# Side-chain recognition between a minibinder and a DinB family protein

The target is a DinB family protein from Chloroflexota.

Target sequence: MNAKTALEAQFLATLAMLNQIVDRCPDEIWDDPSDENKVWHVAYHALFYAHLYLSQKDEEMEPWPKARENYNVLGDTMPFPPHDPVDHSIPYTKNDIHEYINFCREQVRQQIAVVDLEAAESGFFWIPLSKFELQLYNMRHLQSHVGELAHRLWIGGVSTDWIGQPE

Starting binder sequence: ESVRERHRRARKYFVRLMLRELGLDPDSVEGKTPEELIEIGDELKERLRGLEGSSARAAELRREWEEAIRGRRNRP

All structures and outcomes described here are model predictions, and experiments might show something different.

## The binder's termini and the target's Phe125 and Trp126

Trial 1 changes both ends of the binder with E1M/R75Y. Glu1 makes backbone hydrogen bonds to the target's Glu69 and Asn70, while Arg75 only grazes the target's Tyr137. The result is a predicted gain, and both changes are carried forward. Met1 keeps the backbone bonds, Tyr75 is just as marginal against Tyr137, and binder Arg9 loses a hydrogen bond to the backbone of target Pro81. These contacts do not explain the improvement.

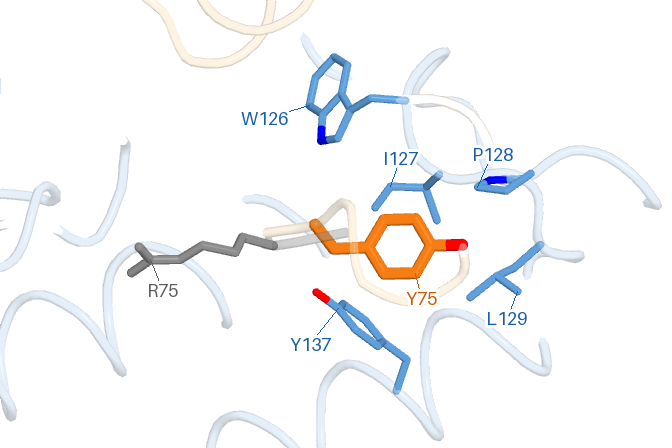
R75Y near target Trp126, Pro128 and Tyr137, with the old side chain in gray, the new one in orange and the target's residues in blue. Here and below, any dashes link polar atoms that lie close in one sampled model; the text goes by what most predictions agree on, which may be fewer bonds.

Trial 2 applies R11L/R72I. Arg11, in the binder's first helix, lies against target Phe125 and hydrogen-bonds to its backbone; Arg72, in the third helix, has no lasting contact with the target. Predicted affinity rises, making this the best design so far. Leu11 gives up the hydrogen bond but stays on Phe125, now joined by binder Glu35 and Ile38. Ile72 meets target Phe80 and Trp126, while binder Arg4 leaves Trp126. Aliphatic side chains probably suit these aromatic rings better than charged ones do, though neither change can be credited alone.

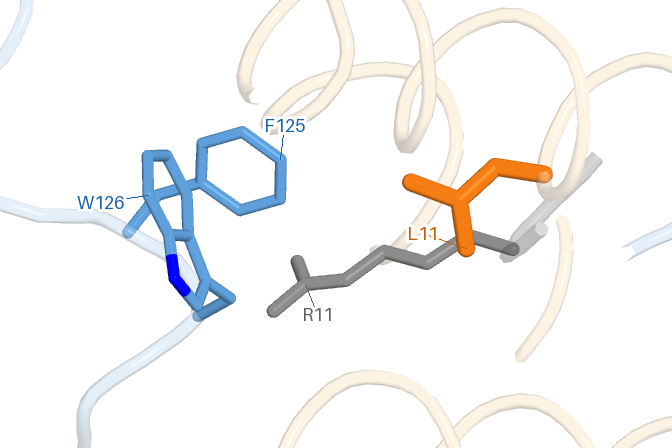
R11L beside the target's Phe125 and Trp126.

## The first helix and the binder's far end

In trial 3, R4E reverses the charge of a binder arginine that forms salt bridges with target Asp58 and Glu59 and rests against Asp58 and Phe125. The predicted effect is negative, so Arg4 stays. Glu4 retains the packing, reaches target Trp126 and makes a backbone hydrogen bond to Asp58, but it also brings its negative charge close to that aspartate. Trading attraction for repulsion is the likely cost, although neighboring binder contacts shift too.

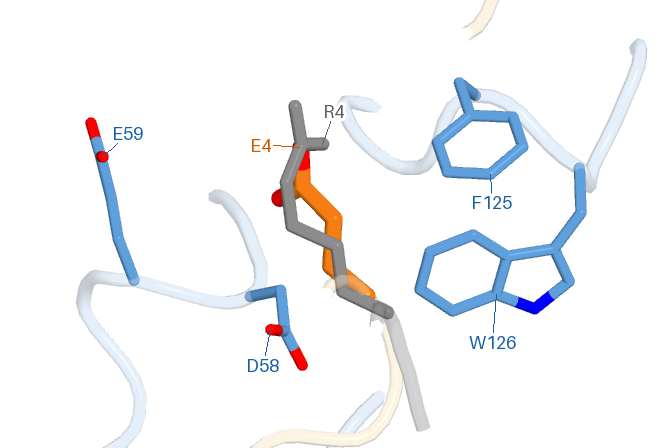
R4E with target Asp58, Glu59, Phe125 and Trp126.

Trial 4, R4W/P76T, replaces the same salt-bridging arginine together with the binder's terminal proline, which touches target His141 and makes a backbone hydrogen bond to target Tyr49. A large predicted loss follows, and the pair is dropped. Trp4 lies against the target's Asp58, Phe125 and Trp126 without salt bridges. Thr76 loses the hydrogen bond but contacts the target's Tyr49, Tyr53, Tyr137 and His141. Broader packing apparently cannot replace the polar interactions. This agrees with trial 3, though either change could be responsible.

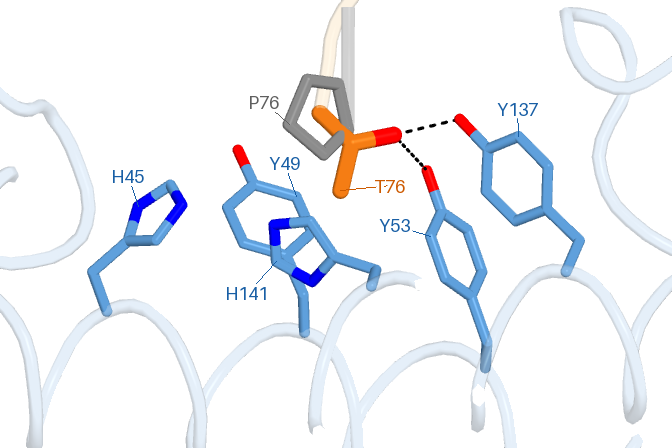
P76T among the target's His45, Tyr49, Tyr53, Tyr137 and His141.

Trial 5 makes the change H7F in the first helix, where His7 sits against the target's Phe80, Phe125 and Trp126. Predicted affinity falls relative to the best design so far. Phe7 touches the same rings, but other contacts rearrange: binder Val3 loses target Tyr49 and Leu52, and binder Arg6 moves from target Pro79 to Glu69 and Asn70. The larger ring may disturb the way the helix sits.

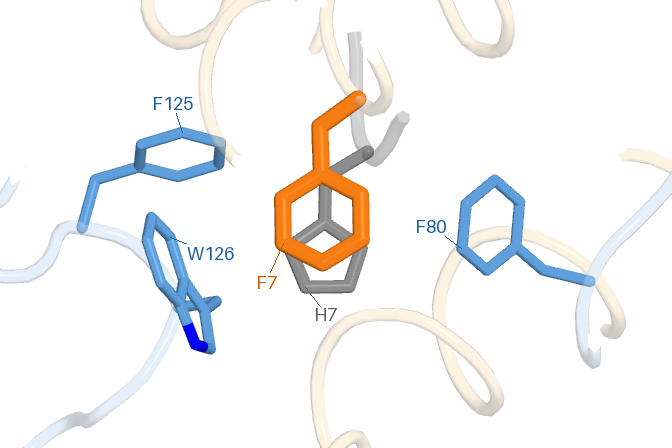
H7F amid target Phe80, Phe125 and Trp126.

Trial 6, R73Q, replaces a third-helix arginine that leans on target Pro128. Predicted affinity is essentially unchanged, and the change is not kept. Gln73 touches the same proline, which suggests that this contact does not need a positive charge.

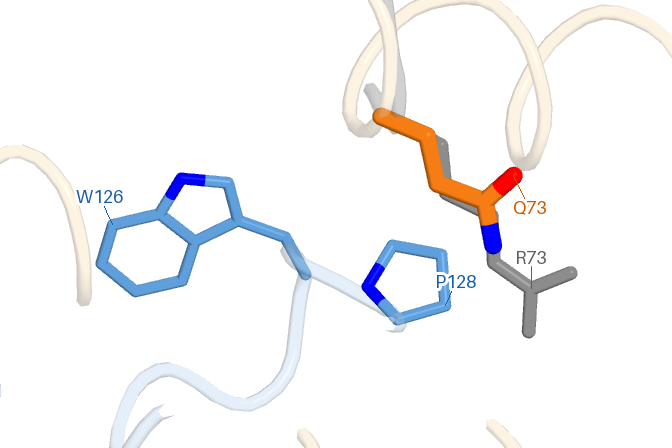
R73Q next to the target's Trp126 and Pro128.

## The target's loop from Met78 to Asp84

Trial 7 combines R9D/E35D. Binder Arg9 lies along target Pro82 and forms a salt bridge with Asp84, while Glu35, in the binder's second helix, touches target Phe125. The predicted effect is strongly negative, and neither change is retained. Asp9 has no stable contact with the target, and the shorter Asp35 hardly reaches Phe125. An acid at position 9 cannot pair with Asp84, a plausible cause, but reduced packing at position 35 may contribute.

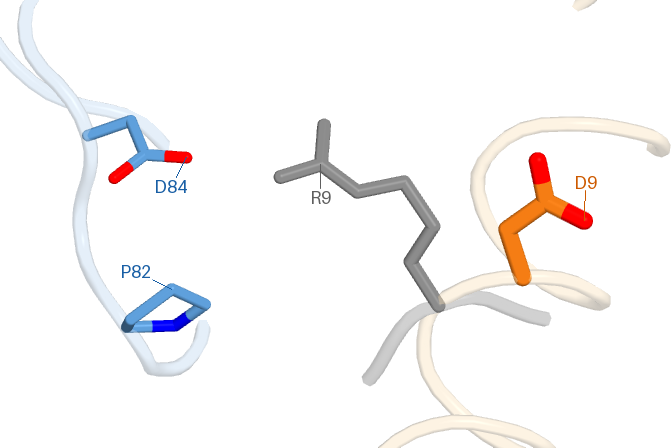
R9D with the target's Pro82 and Asp84.

In trial 8, R6M replaces a first-helix arginine that rests on target Met78 and Pro79. This brings a predicted gain and becomes the best design so far. Met6 preserves those contacts and adds target Phe80. A flexible, uncharged side chain probably fits this nonpolar stretch better, since it can lie against the loop without drawing a charge away from water.

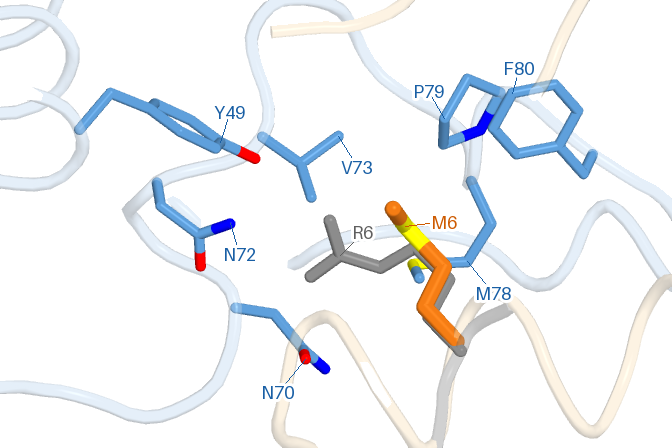
R6M and the surrounding target residues, including Tyr49, Asn70, Met78, Pro79 and Phe80.

Trial 9 introduces R9P/I38V. Binder Arg9 still engages target Pro82 and Asp84, and Ile38, in the second helix, contacts target Phe125. Predicted affinity falls steeply, so both changes are set aside. Pro9 has no salt bridge and only brushes target Pro81 and Pro82, Val38 scarcely meets Phe125, and binder Met1 loses its hold on the target. Proline lacks the backbone amide hydrogen that a helix uses, so distortion may compound the missing charge. Its share cannot be separated from that of the smaller valine.

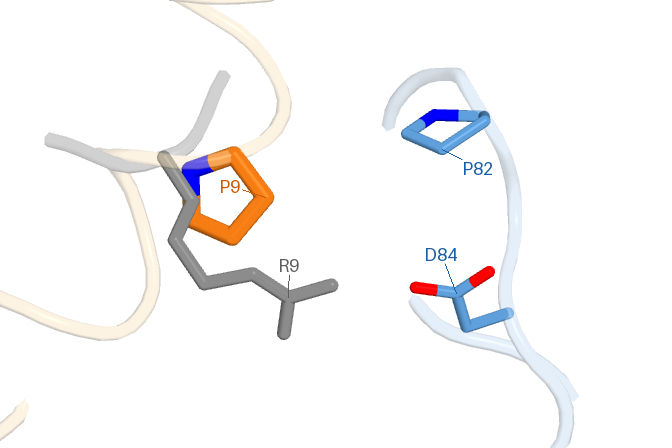
R9P near target Pro82 and Asp84.

Trial 10 pairs M6K/G50P. Binder Met6 covers the target's Met78, Pro79 and Phe80, whereas Gly50, in the second helix, makes no persistent target contact. The outcome is a large predicted loss against the best design so far. Lys6 abandons the nonpolar stretch for a salt bridge with target Glu69 and a hydrogen bond to Asn70, and binder Met1 and Val3 each lose some contact. This fits a preference for a nonpolar residue at position 6. However, Pro50, which also stays off the target, could strain the binder's own helix.

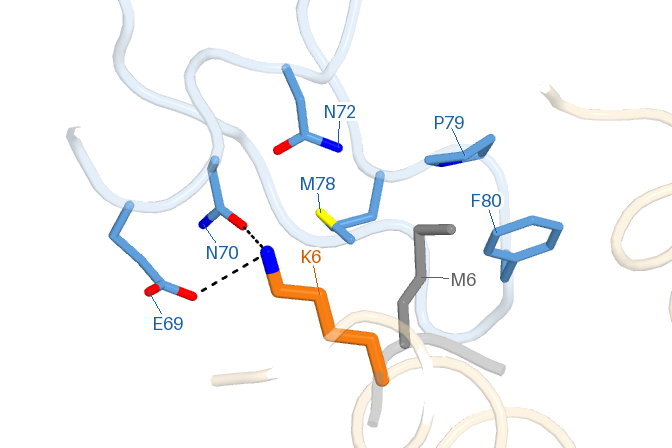
M6K with target Glu69, Asn70, Met78, Pro79 and Phe80.

Trial 11 makes the single change R9W, replacing the binder's partner for target Pro82 and Asp84. Predicted affinity falls sharply, and Arg9 remains. Trp9 still lies on Pro82, which binder Tyr13 now touches too, but the salt bridge is gone and binder Met1 loses target Asn70 and Met78. With no second change involved, this is the clearest evidence that packing alone is insufficient here. Aspartate, proline and tryptophan all remove the pairing with Asp84, the likeliest common cause.

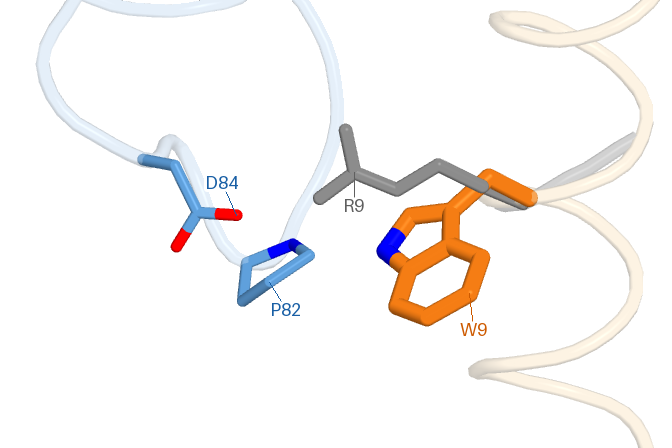
R9W alongside the target's Pro82 and Asp84.

## A binder loop and the target's nonpolar surfaces

Trial 12, S55D, alters a serine in the loop between the binder's second and third helices, where it has no regular target contact. The predicted effect is neutral, and Ser55 is kept. Asp55 likewise finds no partner, presumably because it is too far from the target. Binder Arg9 gains a hydrogen bond to the backbone of target Pro82, without evident benefit.

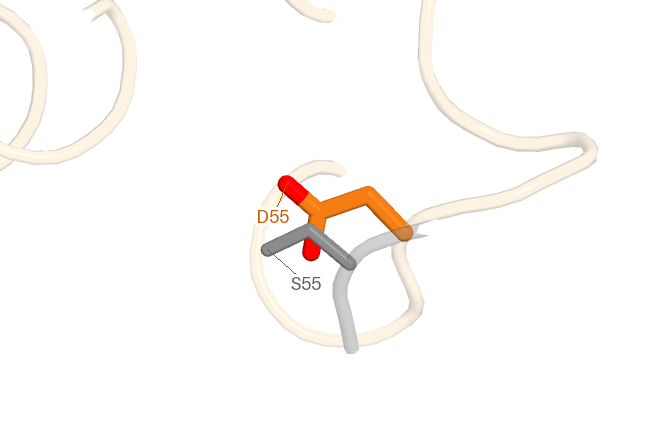
S55D, with no target residue near enough to be drawn.

Trial 13 tests H7N/Y75M. In the best design so far, His7 contacts target Phe80, Phe125 and Trp126, and Tyr75 has come to rest on target Pro79 and Phe80. The pair gives a predicted loss and is discarded. Asn7 reaches only Phe125, while Met75 keeps Phe80, loses Pro79 and makes a backbone hydrogen bond to target Tyr137. Removing both rings probably leaves the target less well covered. Taken with trial 5, this hints that histidine is a suitable size for position 7, although H7N is not tested alone.

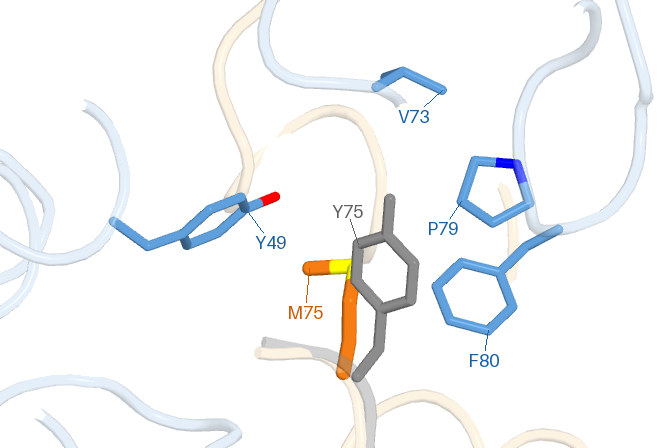
Y75M near target Tyr49, Val73, Pro79 and Phe80.

Trial 14 brings in V3K/R73L. Val3, early in the binder's first helix, nestles among target Phe48, Tyr49, Leu52 and Trp126; binder Arg73 now only skims Trp126. The predicted loss is large, and the best design so far stands. Lys3 loses Phe48 while keeping the other partners, and Leu73 settles against target Trp126 and Pro128. A long, charged side chain in this hydrophobic patch is the more obvious liability, though the leucine cannot be ruled out.

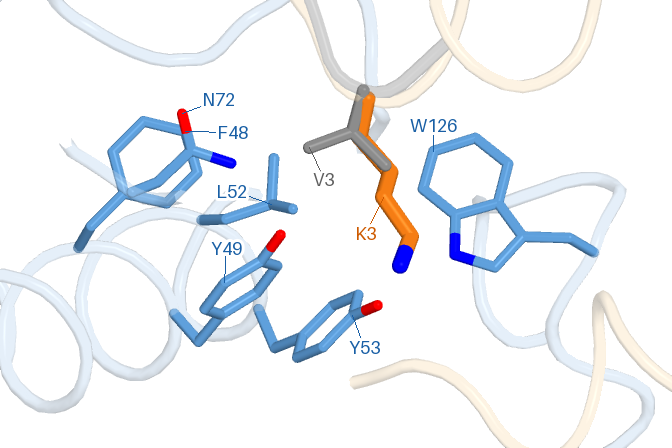
V3K among target residues including Phe48, Tyr49, Leu52 and Trp126.

In trial 15, F14Q replaces a first-helix ring that lies on target Pro81. Predicted affinity holds about level, and Phe14 stays. Gln14 makes no sustained contact with the target, so the lost packing seems to matter little, perhaps because binder Tyr13 also covers Pro81.

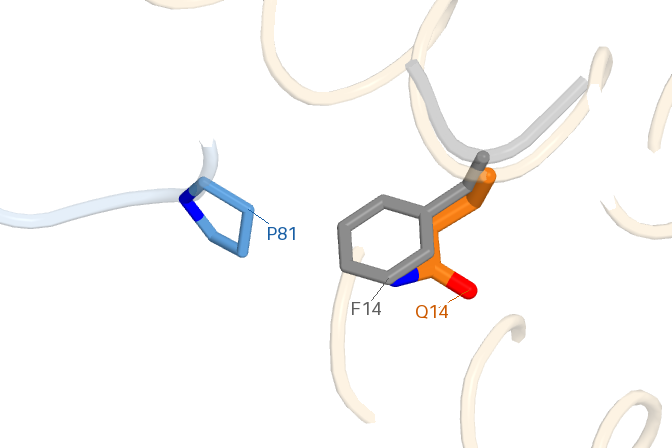
F14Q beside the target's Pro81.

Trial 16 applies V3I/R73P, changing the binder valine held by target Phe48, Tyr49, Leu52 and Trp126 and the arginine at the edge of Trp126. The predicted effect is strongly negative, and the pair is not adopted. Ile3 loses Tyr49, and Pro73 contacts target Ile127. Elsewhere, binder His7 and Ile72 gain contacts, while Met1 loses target Asn70 and Met78 and Arg9 slips off target Pro82. The extra bulk at position 3 may fit poorly, the proline may distort the third helix, or both may happen.

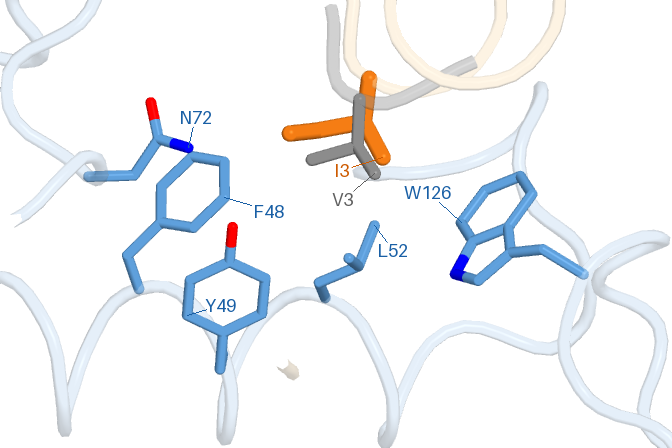
V3I with target Phe48, Tyr49, Leu52, Asn72 and Trp126.

## The interface as a whole

The best design overall is that of trial 8, which carries E1M/R6M/R11L/R72I/R75Y. It shows a large predicted gain over the start, and its interface is modelled with confidence.

Final binder sequence: MSVREMHRRALKYFVRLMLRELGLDPDSVEGKTPEELIEIGDELKERLRGLEGSSARAAELRREWEEAIRGIRNYP

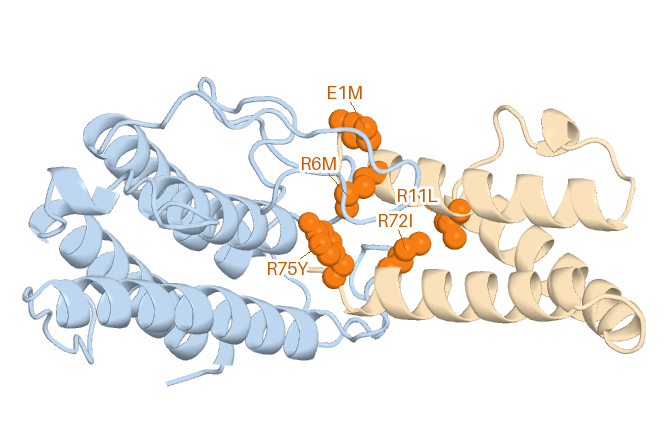
The whole final complex, with the target in pale blue, the binder in pale orange and the side chains that differ from the start as orange spheres.

The predictions favor nonpolar side chains against this target's aromatic and proline-rich loops. The best-isolated case is binder Met6 on target Met78, Pro79 and Phe80. Binder Leu11 and Ile72, which between them cover target Phe125, Phe80 and Trp126, are supported as a pair, as are Met1 and Tyr75. Histidine is preferred at position 7. A compact valine appears to suit position 3, against target Phe48, Tyr49, Leu52 and Trp126, though that evidence comes from paired changes.

The predictions also favor positive charge where the target offers an acid, with binder Arg4 facing Asp58 and Glu59 and binder Arg9 facing Asp84. Binder positions 14 and 73 tolerate glutamine, and position 55 tolerates aspartate. The changes to avoid are those that remove the salt bridges at positions 4 and 9 or put phenylalanine at position 7. With less certainty, the same goes for lysine at positions 3 and 6 and for proline within the binder's helices.